Substitutions in a nanobody designed against an archaeal ferredoxin

The starting design was a 118-residue nanobody that lay across a helix and its flanking loops on an archaeal ferredoxin. All structures and binding outcomes here were predicted from modelled complexes, not measured. Numbering runs sequentially along each chain rather than by an antibody scheme.

Target: MPRPKLKINPAKCTGCEMCVSVCTMVHEKVVNPKRSRIRIVKEKNFDFKIIVCMQCEDPACVKACPVNAIYIHEKLNIPIVDSEKCTGCGKCVEACPFKAIWIDPVTKKAIKCDLCMGDPQCVKYCSAEAITYG

Starting design: QVQLVESGGGLVQAGGSLRLSCVVSGSISNIYSMGWYRQAPGKQRELVAAIHSLGMPIYVDSVKGRFTISKDNAKKTVYLQMNSLKPEDTADYFCNLIDYEYYGEGVWGQGTQVTVSS

Computed backbone of the complex, before any changes:
Amino acid sequence: MPRPKLKINPAKCTGCEMCVSVCTMVHEKVVNPKRSRIRIVKEKNFDFKIIVCMQCEDPACVKACPVNAIYIHEKLNIPIVDSEKCTGCGKCVEACPFKAIWIDPVTKKAIKCDLCMGDPQCVKYCSAEAITYG
Amino acid sequence: QVQLVESGGGLVQAGGSLRLSCVVSGSISNIYSMGWYRQAPGKQRELVAAIHSLGMPIYVDSVKGRFTISKDNAKKTVYLQMNSLKPEDTADYFCNLIDYEYYGEGVWGQGTQVTVSS
């Protein structure tokens, strides 16, 4: 079975960044765009790029982690960062071909989208349906 | 230099209402969001509500349906309308501003105390 993942349609994105804000609210109980696990990049002429973990079938981040802090969750079937094992070394950041994993400026640990453990909140706040799940 | 000044706190009975105001002064170029946080004694500061630069509000579950965040761009003011107040809402309430260029926690106000008596 393919890994579950967010479905991204940037052509529908309005650039409102509700997904960014709700991601930090759910995970960190703050609104802070630097701590989000999804990013919106503004292009010219109201075009937007949506950067979020693609939940790769053969994840480079898992292979790159020297302390095995990134594992495949048994039930979700996606890569998850174990923050207790993570040292913040950044090898997963360098390895991700989509640049969709980064270091949290507060915890100094790697963060990436985890689908909110199967109930992605960013989808619920994307009224334009540029981000869907299924 | 950006300053945030909160007002509207006070003592109120359970079930009552208060409206907090946060006035922004100084030069600010790129606001990402403004929000309200609260801190009860011995607890960490926690998000209550935020309003994004593009106008959509976000609320924590404990205040949904009771609190409303809004803004008045002409007055450079963010409001928190607090209805159906409960004793557990007792805290210092702080206004916060995040701009796109600042790293970290952004700019904070001095706080305004809300006390809800039972």
């Amino acid at each position: 079975m393919p890994r579950p993942k967010l479905k991204i349609n940037p052509a529908k994105c309005t650039g409102c960044e509700m997904c960014v804000s709700v991601c930090t609210m759910v995970h960190e109980k703050v609104v802070n765009p630097k701590r989000s696990r999804i990013r919106i990049v503004k292009e010219k002429n109201f075009d937007f790029k949506i950067i979020v973990c693609m939940q790769c079938e053969d994840p480079a981040c898992v292979k790159a982690c020297p302390v095995n802090a990134i594992y495949i969750h048994e039930k979700l079937n996606i890569p998850i960062v174990d923050s207790e094992k993570c040292t913040g070394c950044g090898k997963c950041v360098e390895a991700c071909p989509f640049k969709a994993i980064w270091i949290d400026p507060v915890t100094k640990k790697a963060i990436k989208c985890d689908l909110c453990m199967g109930d992605p909140q960013c989808v619920k706040y994307c009224s334009a349906e540029a981000i869907t799940y299924g | 230099q950006v300053q945030l000044v909160e007002s509207g706190g006070g003592l109120v009975q359970a079930g009552g209402s208060l409206r907090l105001s946060c006035v922004v002064s100084g030069s600010i170029s790129n606001i990402y969001s403004m929000g309200w946080y609260r801190q009860a004694p011995g607890k960490q500061r926690e998000l209550v509500a935020a309003i994004h630069s593009l106008g959509m509000p976000i609320y924590v579950d404990s205040v949904k349906g009771r609190f409303t965040i809004s803004k008045d761009n002409a007055k450079k003011t963010v409001y928190l309308q607090m209805n159906s107040l409960k004793p557990e809402d007792t805290a210092d309430y702080f206004c916060n501003l995040i701009d796109y260029e600042y790293y970290g926690e952004g700019v904070w106000g001095q706080g305004t105390q809300v006390t809800v008596s039972s």

The binder's Tyr32, in CDR1, rested against the target's Glu17, Val31 and Pro33 and hydrogen-bonded to its Ser21. Framework residues Tyr37 and Leu47, with Ala50 of CDR2, covered the target's Met25, Val30 and Val31, and Tyr37 bonded to the Val31 backbone. Further along CDR2, His52 bonded to the backbone of target Cys16, while Leu54, Met56 and Ile58 lined the target from Cys16 to Met25. From CDR3, Ile98 met target Pro33.

The first candidate, p.Tyr32Thr, lowered predicted binding sharply. No reliable pose emerged, but threonine was probably too short to replace a ring that spanned the target's Glu17, Val31 and Pro33 and reached its Ser21.

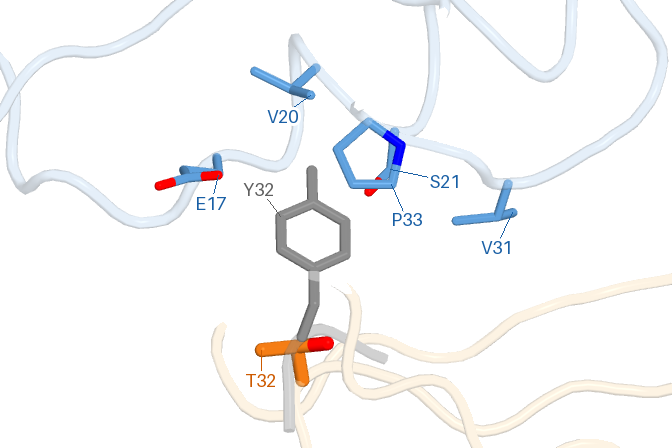
The p.Tyr32Thr site, with the old side chain gray, the new one orange, and target Glu17, Val20, Ser21, Val31 and Pro33 blue. In every panel, a dashed line is a polar contact in that particular model; the text goes by what most predictions agree on, which may be fewer bonds.

Candidate p.Ile58Asp brought a large loss in computed affinity. Isoleucine had lain against the target's Met18, Ser21 and Met25, and the variant could not be placed with confidence. Burying a carboxylate between methionines was presumably costly.

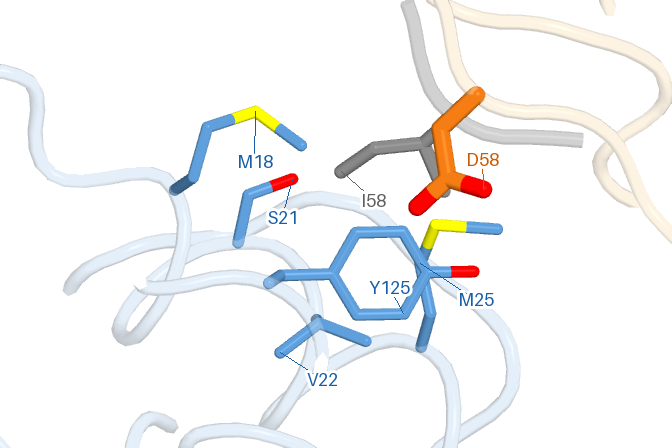
The p.Ile58Asp site with target Met18, Ser21, Val22, Met25 and Tyr125.

The p.Ser33Asn candidate was predicted to bind less strongly than the starting design. Serine had grazed target Val31, and asparagine added only a brush with target Pro33. The binder's Ile58 gained contact with target Val22, but its Tyr32 lost the bond to Ser21, suggesting that the larger residue disturbed its neighbour.

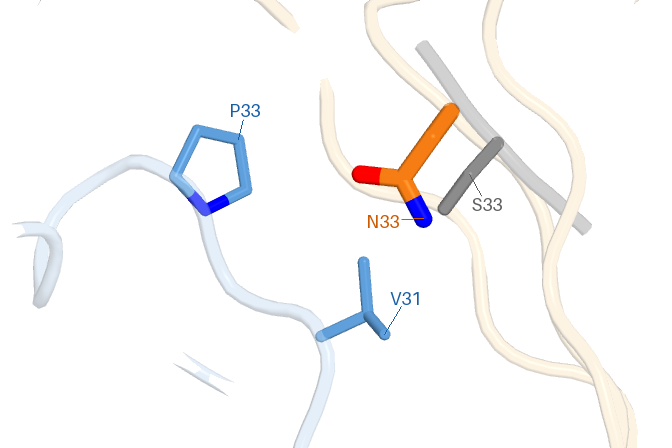
The p.Ser33Asn site with target Val31 and Pro33.

For p.Ser33Pro, the modelled interface was far worse, with no dependable pose. Serine's marginal contact with target Val31 hardly explained this; proline may have distorted CDR1 by constraining its backbone.

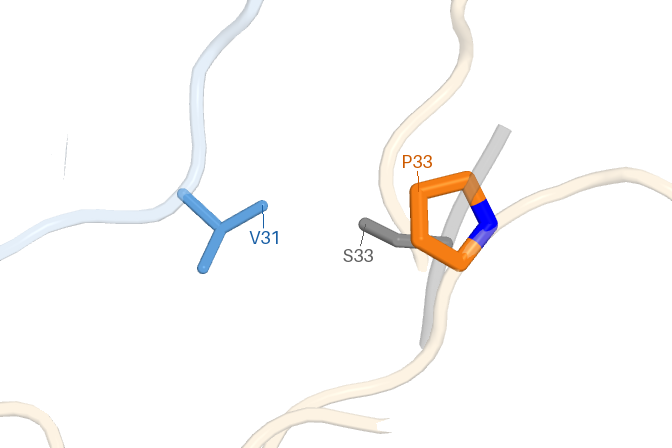
The p.Ser33Pro site with target Val31.

With p.Asn30Asp + p.Ser33Thr + p.Gly106Gln, predicted binding went down. Binder position 30 stayed clear of the target, threonine settled against target Val31, and glutamine brushed target Val31 and Asn32 where glycine had made no steady contact. The pose shifted, adding contacts with target Cys16 but parting the binder's Tyr32 from target Ser21 and Pro33. No single substitution could be blamed.

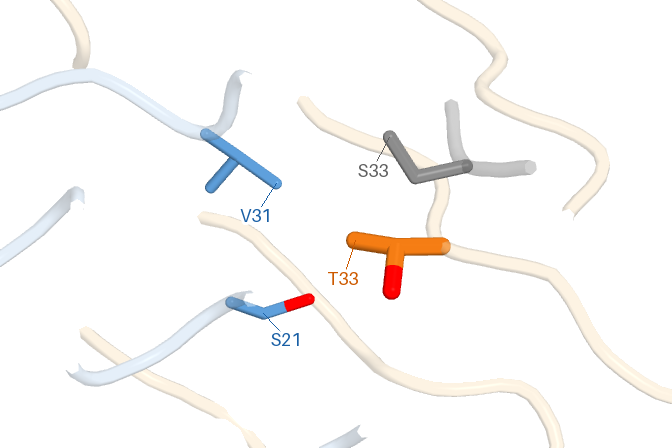
The p.Ser33Thr site with target Ser21 and Val31.

Candidate p.Ser53Phe + p.Leu54Gln + p.Gly104Tyr gave a gain in computed affinity and became the best design so far. Phenylalanine reached target Cys16, which serine had not, and glutamine kept leucine's contact there. Tyrosine, like glycine, only skimmed target Asn32, although the adjacent binder Tyr103 now leaned on target Lys34. Broader packing may have helped, but the individual contributions were not separated.

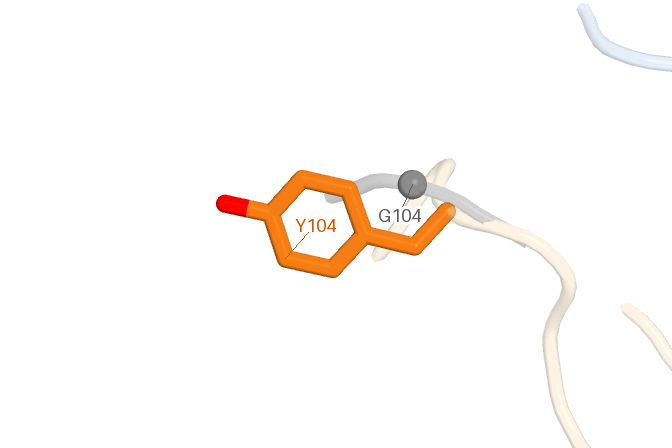
The p.Gly104Tyr site, with no target residue near enough to be drawn.

Adding p.Gly106Glu appeared to strengthen modelled binding further, and it too was carried forward. Glycine had made no steady contact, and glutamate merely grazed target Val31, so the benefit was probably indirect. The binder's Tyr104 gained a hydrogen bond to target Glu17, and its Tyr32 switched from that residue's side chain to its backbone, while binder Met56 left target Met18.

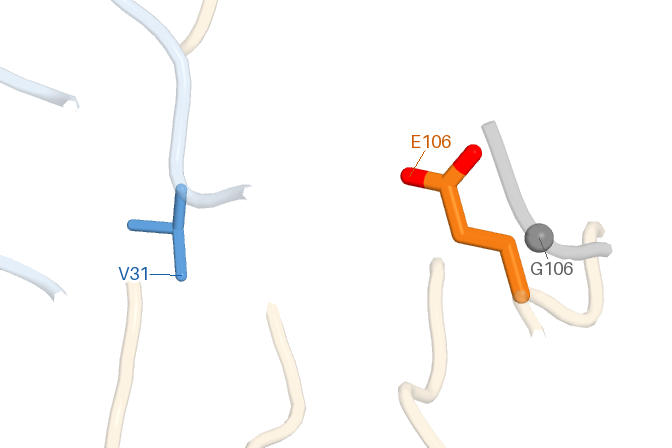
The p.Gly106Glu site with target Val31.

The predicted interface of p.Met56Phe was worse than that of the best design so far. Methionine had touched target Tyr125, whereas phenylalanine lay on target Met18, and the bond from binder Tyr104 to target Glu17 disappeared. A flexible chain may have suited this spot better than a rigid ring.

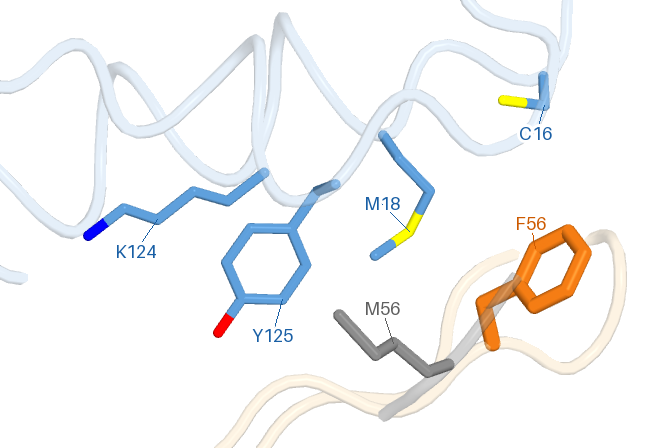
The p.Met56Phe site with target Cys16, Met18, Lys124 and Tyr125.

With p.Ala50Trp, predicted binding fell steeply. Alanine had only brushed target Val31, and tryptophan pressed on both that residue and target Ser21. Despite some new contacts elsewhere, the binder's Leu47 lost target Val30, and its His52 and Ile58 lost their packing against Ser21. The bulky indole seemed to crowd its neighbours off the target.

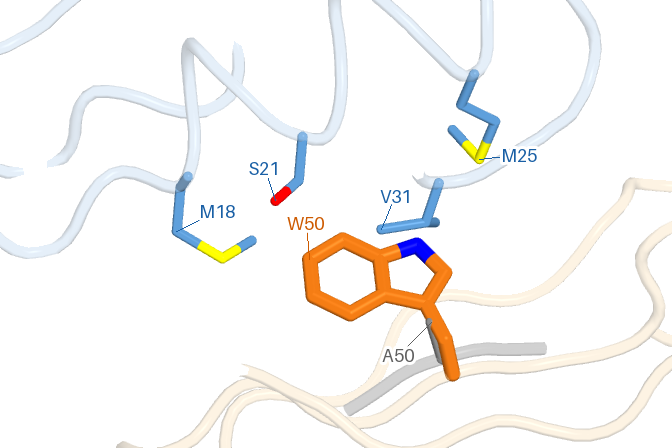
The p.Ala50Trp site with target Met18, Ser21, Met25 and Val31.

Candidate p.Ser33Lys + p.Tyr104Leu + p.Glu106Leu showed a large loss in computed affinity and gave no trustworthy pose. It removed a tyrosine that had bonded to target Glu17 and rested on target Pro33 and Lys34, and it replaced residues bordering target Val31. Any of these changes could have contributed.

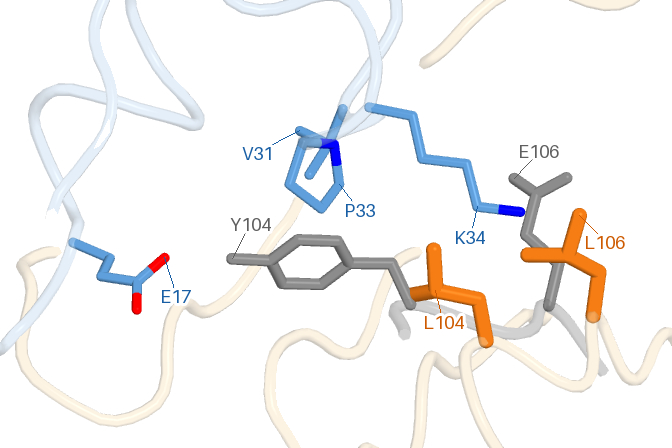
The p.Tyr104Leu + p.Glu106Leu sites, with the variant laid onto the earlier design's pose, beside target Glu17, Val31, Pro33 and Lys34.

The p.Gly55Ser candidate was expected to bind less strongly than the best design so far. Glycine had just touched target Met18, while serine made no steady contact, and the contacts of binder His52 and Tyr103 were rearranged. Glycine may have allowed a CDR2 turn that serine adopted less readily.

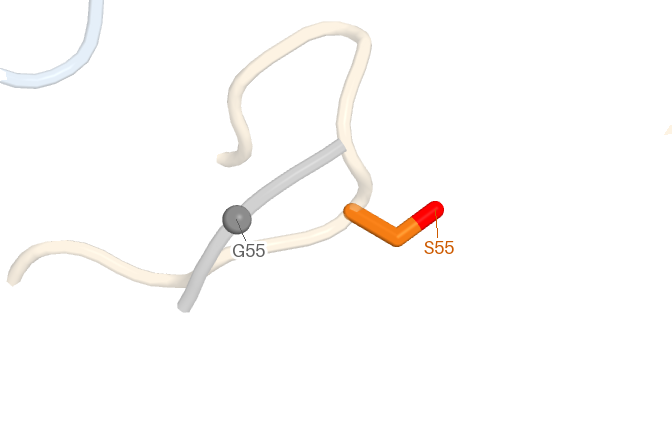
The p.Gly55Ser site, with the old binder laid onto the new pose and no target residue near enough to be drawn.

For p.Tyr103Leu, the computed interface was poorer. Tyrosine had lain along target Lys34, which leucine scarcely reached, and binder Tyr104 lost its bond to target Glu17. An aromatic face probably offered the long, cationic lysine a better partner.

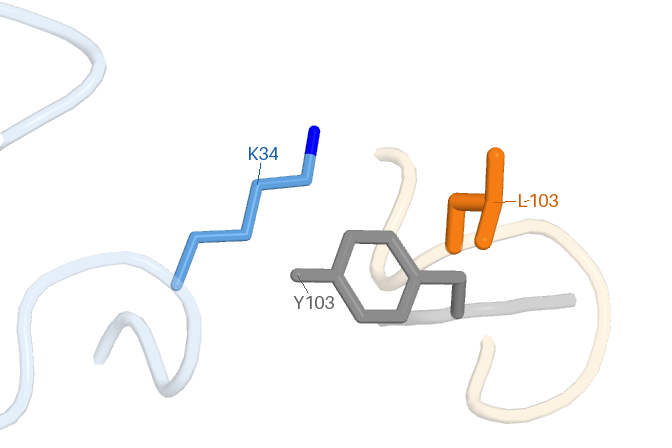
The p.Tyr103Leu site with target Lys34.

Introducing p.Tyr104Glu reduced predicted binding. Glutamate formed a salt bridge with target Lys34 but gave up tyrosine's contact with target Pro33 and its bond to target Glu17. The ion pair apparently did not repay those losses, and the nearby Glu17 may have repelled another acid.

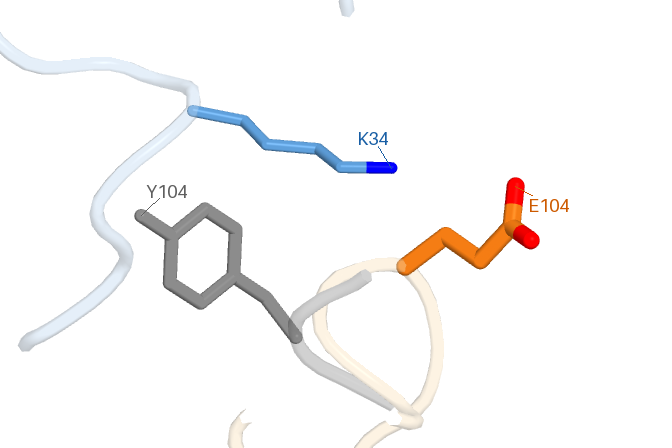
The p.Tyr104Glu site and target Lys34, with the old binder laid onto the new pose.

Candidate p.Tyr32Trp + p.Ser33Gly + p.Tyr103Leu suffered a large loss in computed affinity, and its pose was uncertain. The leucine had already been unfavourable alone. The further damage plausibly came from CDR1, where tryptophan lacked the hydroxyl that had bonded to the target's Glu17 backbone and Ser21, and glycine could have loosened the loop.

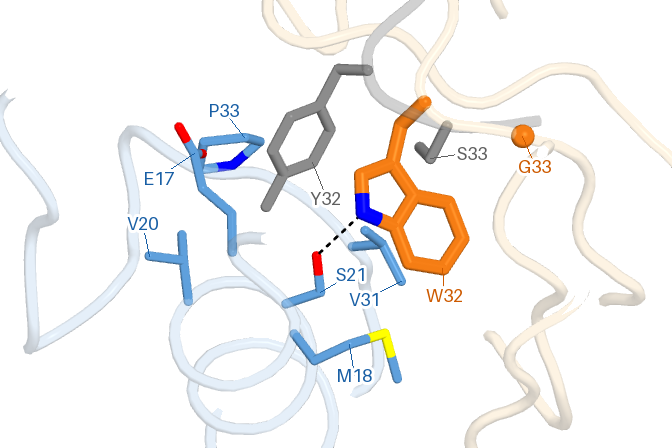
The p.Tyr32Trp + p.Ser33Gly sites with target Glu17, Met18, Val20, Ser21, Val31 and Pro33.

The p.His52Asn candidate was predicted to bind more strongly than the best design so far, and it was kept. Asparagine preserved histidine's bond to the target's Cys16 backbone but gave up its contacts with target Glu17, Met18 and Ser21. The binder's Phe53 now reached target Glu17 and its Met56 reached target Cys16, while its Tyr32 traded bonds to Ser21 and the Glu17 backbone for the Glu17 side chain. The smaller residue perhaps let its neighbours settle closer.

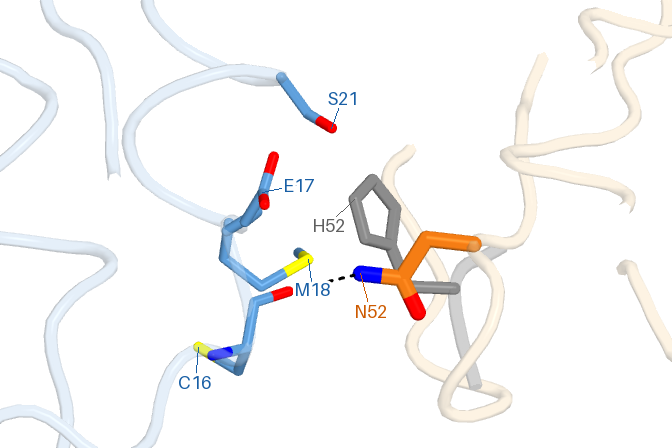
The p.His52Asn site with target Cys16, Glu17, Met18 and Ser21.

The best design overall thus carried p.His52Asn + p.Ser53Phe + p.Leu54Gln + p.Gly104Tyr + p.Gly106Glu. Its predicted binding was far better than that of the starting design, and its interface was modelled with confidence.

Final design: QVQLVESGGGLVQAGGSLRLSCVVSGSISNIYSMGWYRQAPGKQRELVAAINFQGMPIYVDSVKGRFTISKDNAKKTVYLQMNSLKPEDTADYFCNLIDYEYYYEEVWGQGTQVTVSS

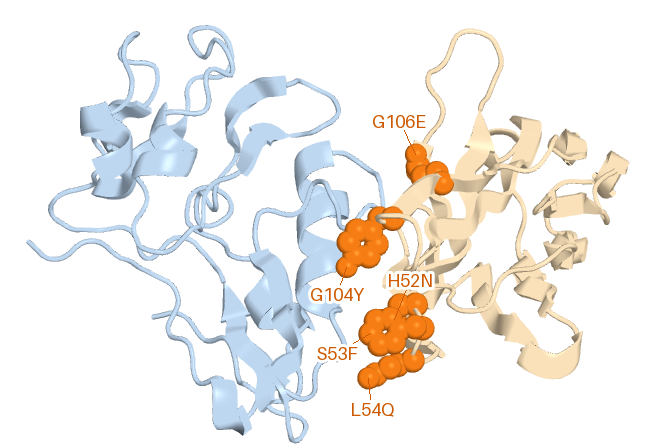
The final complex, with the target pale blue, the binder pale orange and the side chains that differ from the start as orange spheres.

Against this target, the predictions favoured a largely nonpolar binder surface anchored by hydrogen bonds. Tyrosine at binder position 32 spanned target Glu17 and Pro33, while isoleucine at 58 and flexible methionine at 56 lay along the target helix. The binder's Tyr37, Leu47 and Ile98 remained in contact but were never varied. Binder position 52 did better with a compact side chain bonding to the target's Cys16 backbone, and positions 103 and 104 with tyrosines beside target Lys34. The binder's Glu106 seemed to help indirectly, and its Phe53 and Gln54 were supported only as part of a group. The predictions disfavoured an acid at binder position 58 or 104, a bulky ring at 50 or 56, a shorter side chain at 32 or 103, and the replacements tried for the small Ser33 and Gly55.